The binder in this run covers a mostly hydrophobic patch on the molybdopterin synthase sulfur carrier subunit from Alcanivoracaceae. Strands and loops make up most of this surface, which also includes a glutamate and an arginine from a nearby helix. Nothing here comes from a binding experiment: the structures and outcomes are all computed.

The target sequence is: MIEIRFFAALRERVGCDSLTVTAPQGTDTVTALVAWLEEDNPAVARALEATPHYMVAVNEVLSQEQTAIRDGDVVALFPPVTGG

The starting binder, a 122-residue nanobody, is: EVQLVESGGRLVRTGGSLRLSCAASGRTSSLDIMGWFRQAPGKEREVVAAIILEGGATWHADFVKGRFTISRDNAKNTVYLQMNSLKPEDTAVYYCAAARAYSLEEEDFHYWGQGTQVTVSS

In silico complex, binder last:
Amino acid sequence: MIEIRFFAALRERVGCDSLTVTAPQGTDTVTALVAWLEEDNPAVARALEATPHYMVAVNEVLSQEQTAIRDGDVVALFPPVTGG
Amino acid sequence: EVQLVESGGRLVRTGGSLRLSCAASGRTSSLDIMGWFRQAPGKEREVVAAIILEGGATWHADFVKGRFTISRDNAKNTVYLQMNSLKPEDTAVYYCAAARAYSLEEEDFHYWGQGTQVTVSS
Repeated sequence: MIEIRFFAALRERVGCDSLTVTAPQGTDTVTALVAWLEEDNPAVARALEATPHYMVAVNEVLSQEQTAIRDGDVVALFPPVTGG
Repeated sequence: EVQLVESGGRLVRTGGSLRLSCAASGRTSSLDIMGWFRQAPGKEREVVAAIILEGGATWHADFVKGRFTISRDNAKNTVYLQMNSLKPEDTAVYYCAAARAYSLEEEDFHYWGQGTQVTVSS
């Protein structure tokens, strides 16, 4: 089970604060998790399409999209600041 | 607006510890990230650590991992930098900074304190 948390504008666009998912085998990076979630959840797909260059944390540590994840991790997504 | 006031910088011996504080006041509810930067003599200012105010996710530069820890006291609008195992190369002016952005880039931090001097002697 992986918990995914959405912050700021992403929270509003997705329509929830968090999701808990059982990701398929081979979903071992943040990049892979997000790709799978976009296929599985149309609301997330639409929200992320509208939010380029989001920042990522894994277990409250700011991280890169290629960061390894495992069962029990918490992945947080933060939108960039819209200019002006 | 937002004002940031650092405190706690002083002279310490190599191997010693020090805790810096940054008190934020004004319209702080719109801030997304706070962090600590430092500038050593003759060097460019560099990000040391940062904390996302909602949720508390942290980042630490590789040169301080295991030695420095950023933390926050929600009740006081105060961010701390606990500095352990200090080395002479940690000697610098330390600045508290804040942004209305999710970024670690210096140019995105628009609010800055005046700086507090940390000196590590042998």

Numbering runs sequentially along each chain and follows no antibody scheme. In the binder's CDR2, I52 rests on target L62 and F78, A57 on target E60 and L62, and W59 on target L62. Binder E54 lies against target F7 and forms a salt bridge with target R11, while binder T58 makes backbone hydrogen bonds with target E60 and L62. From CDR3, A101 meets target V81, and Y102 meets target M55, F78 and P79.

A script makes each candidate by editing the best design so far.

## Candidate 1: two glycines and an arginine

Where does G55A, G56N and R100L stand against the starting design? Ahead, in predicted binding.

Binder G55 only grazes target E60, whereas the new alanine settles against target F7 and F78. Binder N56 still just brushes target E60, position 100 has no steady contact before or after, and binder A57 loses target L62. A methyl group meeting aromatic rings is a plausible gain, though no edit is tested alone. All three carry forward.

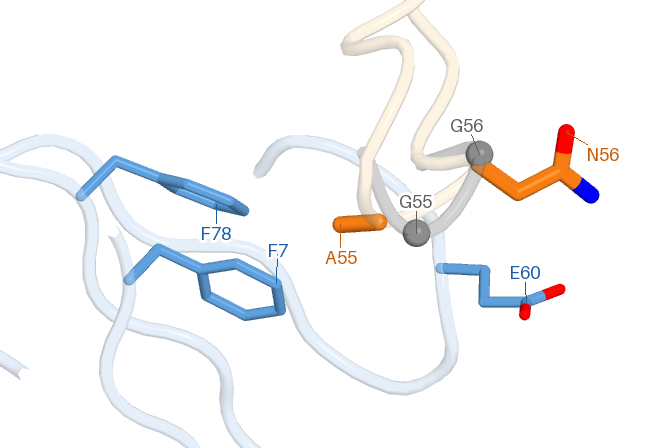
G55A and G56N near target F7, E60 and F78, with old side chains gray, new ones orange and target residues blue. Here and below, any dashes link polar atoms that lie close in one sampled model; the description keeps to bonds found in a majority of the models.

## Candidate 2: three neighbors in CDR2

True or false: E54M, A55Y and N56E strengthen binding? False; predicted binding gets far weaker.

The binder can no longer be placed reliably. Methionine cannot keep E54's salt bridge to target R11, and tyrosine may be too large for A55's spot against target F7 and F78.

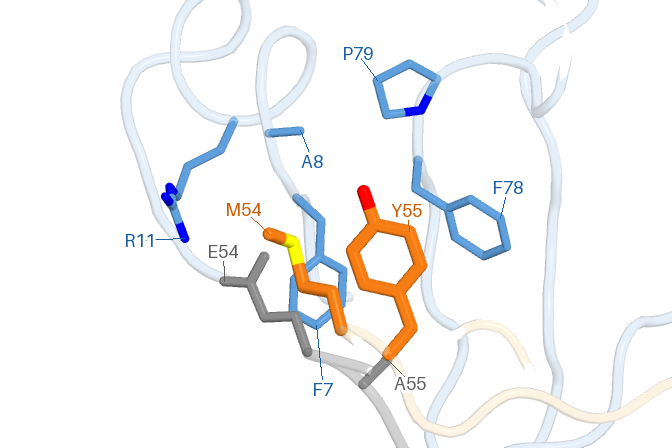
A55Y and E54M with target F7, R11 and F78.

## Candidate 3: smaller side chains

With A55G, N56S and A101G, would the binder hold on more firmly? No, it is predicted to hold far less firmly.

No trustworthy complex emerges. A55G removes the methyl that meets target F7 and F78, while the other two positions have little contact to lose. Added glycines may also loosen the loops.

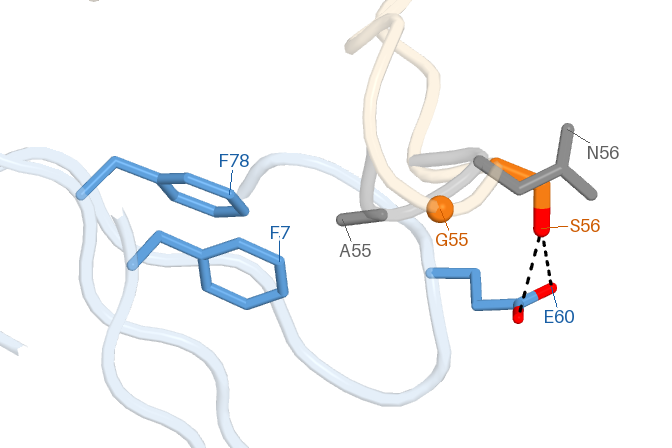
A55G and N56S beside target F7, E60 and F78.

## Candidate 4: three rings

Might N56H, A101F and L104F make the binder bind more poorly? Yes, poorer binding is expected.

Before the edits, binder N56 skims target E60, binder L104 skims target M55, and A101 has no steady partner. Rings may fit badly at these margins, but the new arrangement is too uncertain to tell.

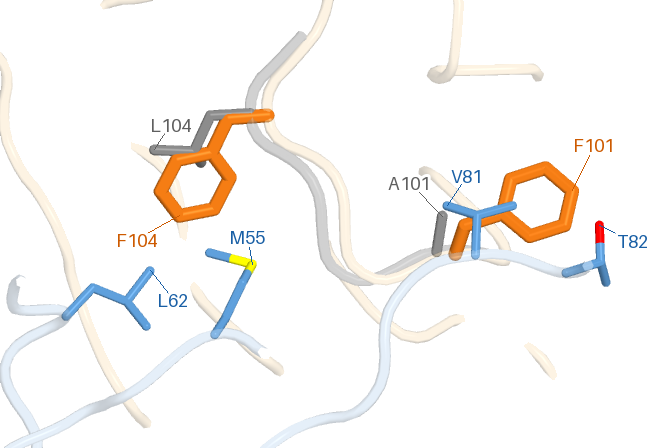
L104F and A101F laid onto the earlier pose, near target M55, L62 and V81.

## Candidate 5: positions 55, 58 and 103

Do A55N, T58F and S103A weaken or strengthen the grip? They greatly weaken the predicted grip.

The binding mode is unresolved. A55N brings a polar amide to target F7 and F78, and T58F might disturb the backbone pairing with target E60 and L62. Binder S103 has only a glancing contact with target M55 to give up.

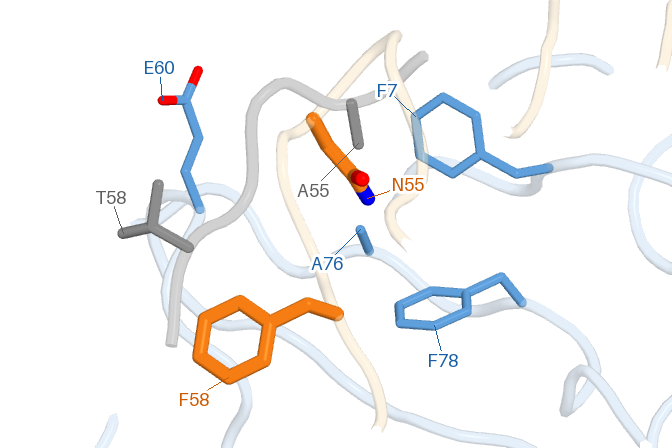
A55N and T58F with target F7, E60 and F78.

## Candidate 6: an edit in each CDR

How do L31I, A57V and A101P look for binding? Poor; predicted binding deteriorates sharply.

Of these binder residues, only A57 has a steady partner, target E60, and the candidate finds no convincing placement. Proline could distort CDR3 just ahead of Y102, but the contacts do not identify a cause.

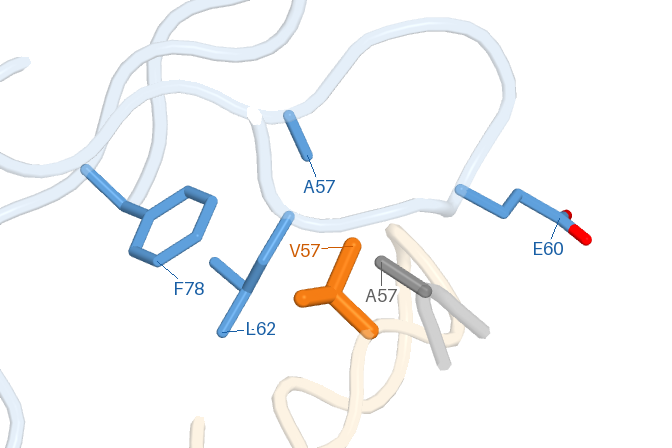
Binder edit A57V beside target A57, E60, L62 and F78.

## Candidate 7: one tyrosine in, one out

Where do A55Y, Y102S and D108N leave the binder relative to the best design so far? Far behind, by prediction.

Serine cannot cover target M55, F78 and P79 as the Y102 ring does, and binder position 55 again takes on bulk. Binder D108 has no steady contact to lose. Without a dependable structure, lost packing and crowding remain inferences.

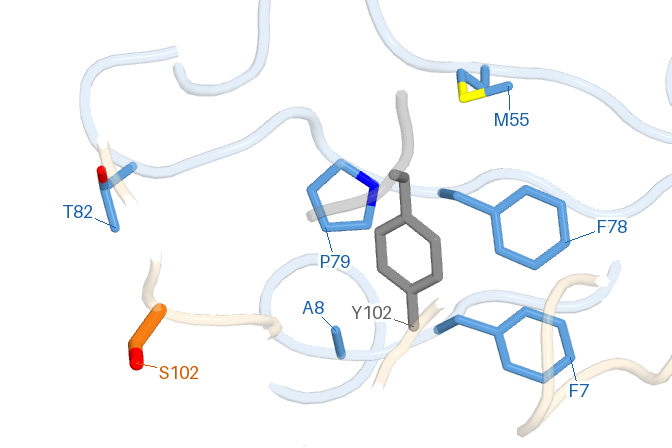
Y102S laid onto the earlier pose, near target M55, F78 and P79.

## Candidate 8: CDR1 and position 57

True or false: D32L, I33M and A57V strengthen binding? True, predicted binding improves.

Binder A57 rests only on target E60, but valine reaches target A57, E60, V61, L62 and F78. Binder L32 meets target V81, where aspartate has no steady contact, and position 33 stays out of the interface. Elsewhere, binder Y102 gains target V81, and target L62 trades binder I52 for L104.

Fuller hydrophobic coverage probably helps, although candidate 6 shows that A57V guarantees nothing. All three edits carry forward.

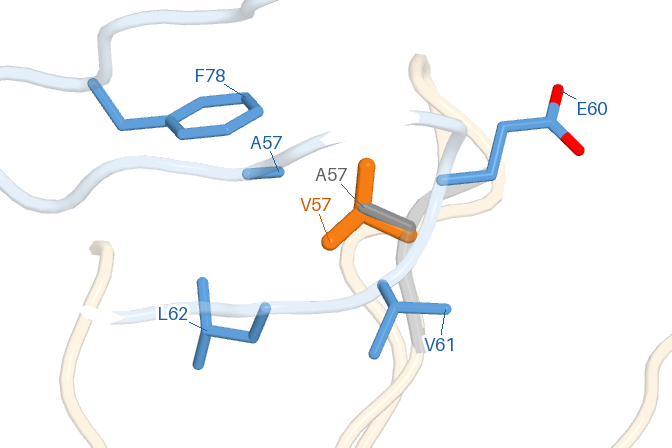
Binder edit A57V among target A57, E60, V61, L62 and F78.

## Candidate 9: two charges and a tryptophan

Would A55K, Y102W and L104R give a firmer hold? No, the modelled hold is much looser.

The new contacts cannot be trusted, but the old ones are nonpolar: binder A55 lies on target F7 and F78, and binder L104 on target L62. Burying charges there is likely costly. Tryptophan may also fit target F78, P79 and V81 less well than tyrosine.

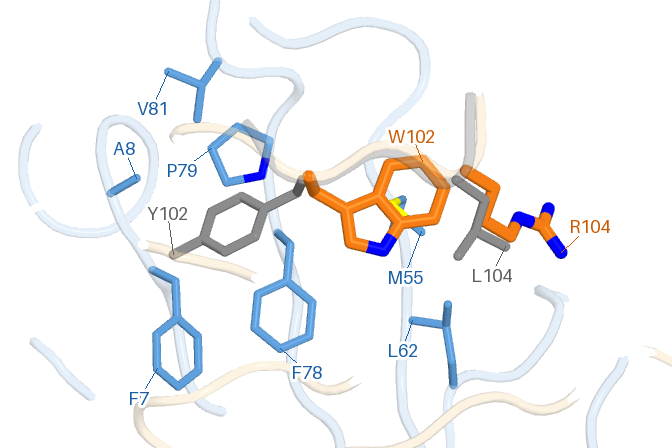
Y102W and L104R laid onto the earlier pose, near target L62, F78, P79 and V81.

## Candidate 10: three aliphatic positions

Should we expect poorer binding from I52P, V57I and L104Y? Yes, much poorer binding is predicted.

All three original residues help cover target L62 or F78, and the edited binder has no clear docking position. Proline may bend the start of CDR2, while the larger side chains may crowd the patch.

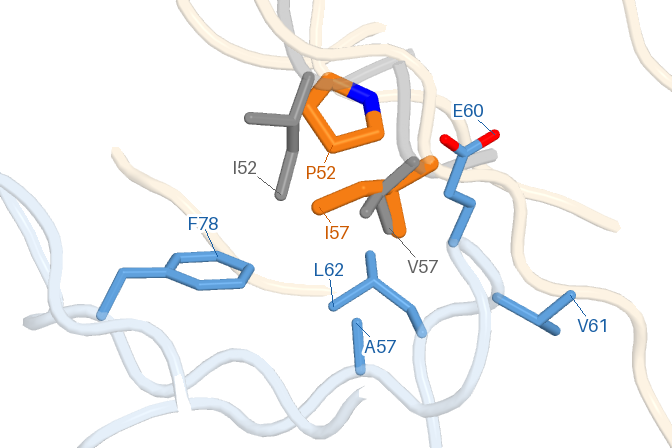
V57I and I52P with target A57, E60, L62 and F78.

## Candidate 11: CDR1 and CDR3

Do S29F, A101G and F109Y loosen or tighten the grip? They tighten it, according to the prediction.

Binder positions 29 and 109 make no steady target contact in either form, and position 101 just brushes target V81 before and after. The contacts do not explain this gain; an effect on loop shape is one possibility. All three edits carry forward.

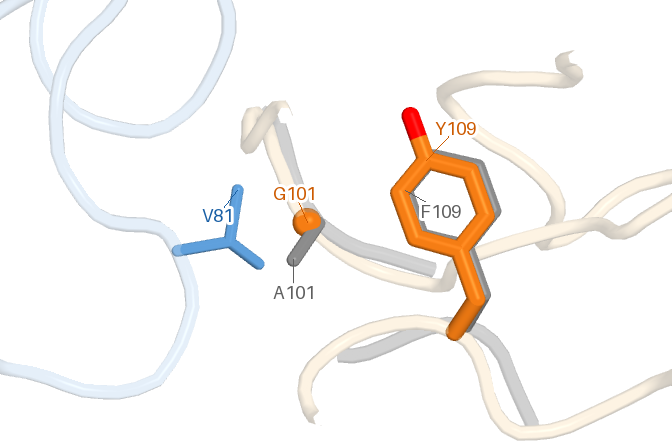
A101G and F109Y with target V81.

## Candidate 12: two rings and a proline

How does binding look with I52Y, T58P and Y102F? Poor, with a large predicted decline.

Proline has no backbone NH, and T58's hydrogen bonds to target E60 and L62 fade to light touches. The binder shifts. Its Y52 keeps target F78 and adds V81, while its F102 trades target F78 for A8 and bonds to the backbone of target T82.

Binder M33 and N56 gain contacts, but binder L32, A55 and W59 lose target V81, F78 and L62, respectively. The gains apparently cannot make up for the lost pairing and packing.

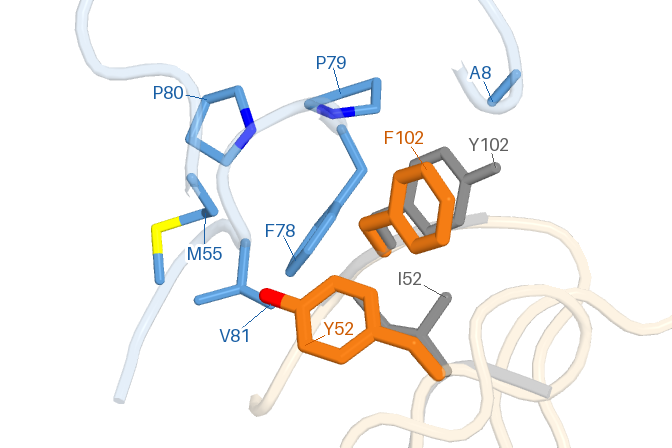
Y102F and I52Y near target A8, F78, P79 and V81, with the old binder laid onto the new pose.

## Candidate 13: a tryptophan and two leucines

Where does the candidate with V57W, W59L and G101L stand? Far behind the best design so far in computed binding.

Its placement is uncertain. Tryptophan may overfill valine's site against target A57, L62 and F78, while W59L shrinks the side chain covering target L62. G101L adds bulk near target V81.

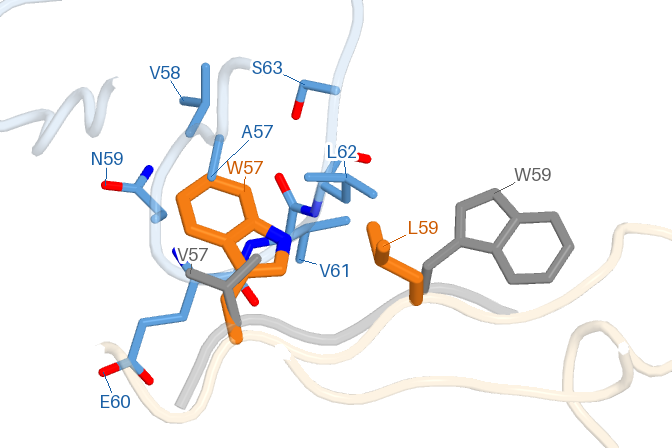
V57W and W59L laid onto the earlier pose, near target A57, E60, V61 and L62.

## Candidate 14: isoleucine and two basic residues

True or false: V57I, T58R and L100K strengthen binding? False; it is predicted to be far weaker.

Binder I57 keeps valine's partners, and R58 keeps the backbone bonds. Binder position 100 goes from grazing target V81 to resting on target G84, while binder A55 loses target F78. Isoleucine might nudge the loop, but such small changes do not fully explain the drop.

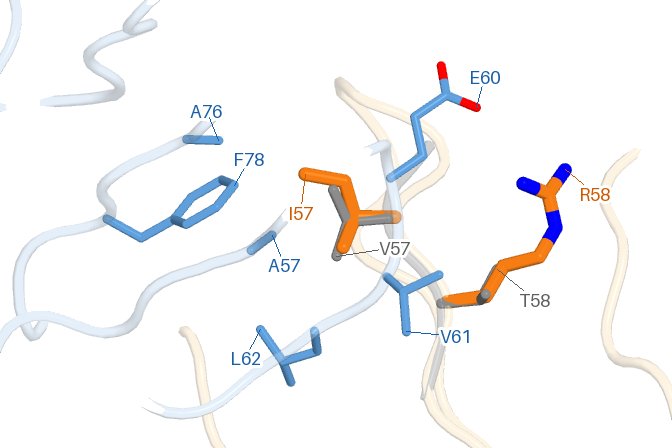
V57I and T58R beside target E60, V61, L62 and F78.

## Candidate 15: positions 52, 56 and 103

Given I52V, N56G and S103N, would the binder hold the target more firmly? No, far less firmly in the prediction.

No reliable binding geometry appears. Valine shortens the side chain that reaches target F78, and glycine may make CDR2 floppier. Binder N56 and S103 only skim target E60 and M55, so little direct contact is at stake there.

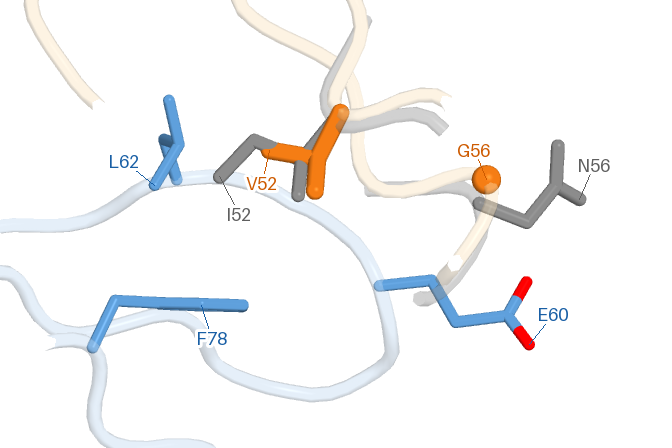
I52V and N56G with target E60, L62 and F78.

## Candidate 16: isoleucine and two acids

Might N56D, V57I and G101E lead to poorer binding? Yes, far poorer binding is expected.

Binder position 56 loses its faint contact with target E60, perhaps through charge repulsion. Binder I57 retains valine's partners, and E101, like glycine, only grazes target V81. Target L62 swaps binder L104 for I52. As in candidate 14, binder A55 loses target F78, which casts suspicion on the shared V57I without isolating it.

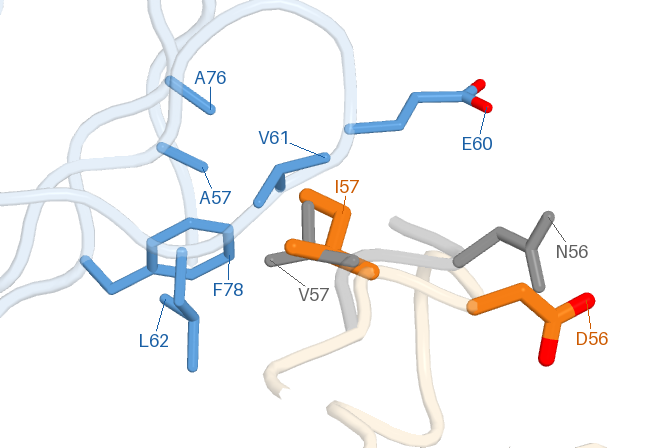
V57I and N56D near target E60, V61, L62 and F78.

## Candidate 17: positions 54, 59 and 104

Do E54Y, W59F and L104Y strengthen or weaken the grip? They weaken the computed grip considerably.

Tyrosine lacks the charge that pairs binder E54 with target R11, and the other edits alter two residues lying on target L62. As in candidate 2, losing the glutamate accompanies an unresolved complex, though other edits could be responsible both times.

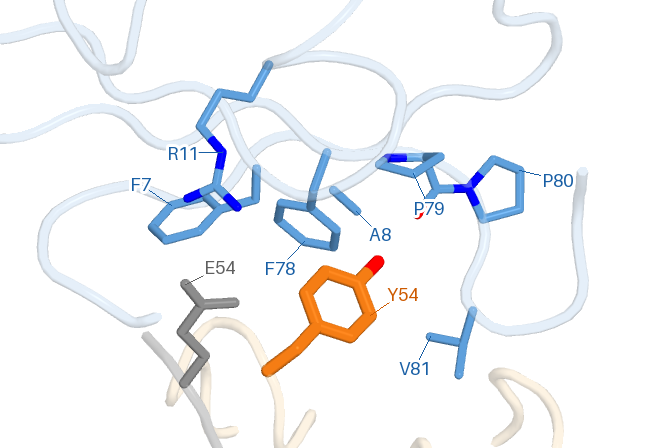
E54Y with target F7, A8 and R11.

## Candidate 18: positions 32, 58 and 102

How do L32M, T58Q and Y102I look? Poor; predicted binding falls steeply.

Binder Q58 preserves the backbone bonds, but M32 loses target V81. Binder I102 keeps target F78 and gains M55 while giving up P79 and V81, and binder L104 leaves target L62. Uncovering the target's hydrophobic loop probably contributes.

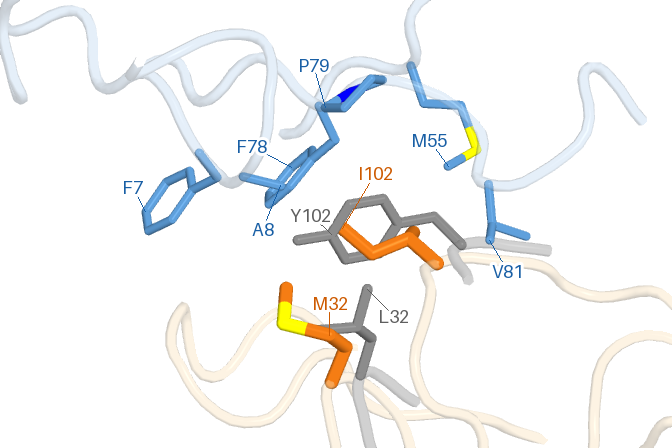
Y102I and L32M near target M55, F78, P79 and V81.

## The overall picture

Candidate 11 is the best design, carrying S29F, D32L, I33M, G55A, G56N, A57V, R100L, A101G and F109Y. Its predicted binding is far better than the starting design's, and its interface is modelled with moderate confidence.

Its sequence is: EVQLVESGGRLVRTGGSLRLSCAASGRTFSLLMMGWFRQAPGKEREVVAAIILEANVTWHADFVKGRFTISRDNAKNTVYLQMNSLKPEDTAVYYCAAALGYSLEEEDYHYWGQGTQVTVSS

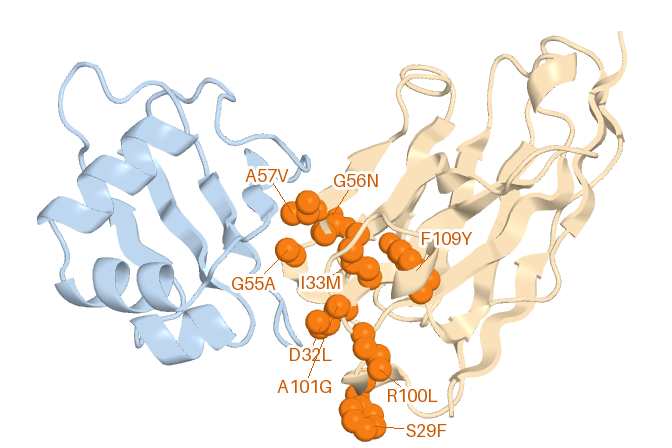
The final complex, with the target pale blue, the binder pale orange and side chains that differ from the start as orange spheres.

Because the edits come in threes, lessons about single positions are inferences. The predictions favor compact hydrophobic side chains in the binder's CDR2: isoleucine at 52 on target F78, alanine at 55 on target F7 and F78, and valine at 57 across target A57, E60, V61, L62 and F78. They also favor two polar anchors, glutamate at 54 for target R11 and a backbone at 58 that pairs with target E60 and L62, with threonine the best supported residue there.

Around that center, they favor broad nonpolar cover: binder W59 and L104 on target L62, binder L32 on target V81, and the ring of binder Y102 over target F78, P79 and V81.

The predictions argue against bulky or polar residues at binder position 55, anything larger than valine at 57, proline at 52, 58 or 101, and rings or a positive charge at 104. Every candidate that replaces binder I52, E54, T58, W59 or Y102 is predicted to bind far more weakly, so those are the residues to keep.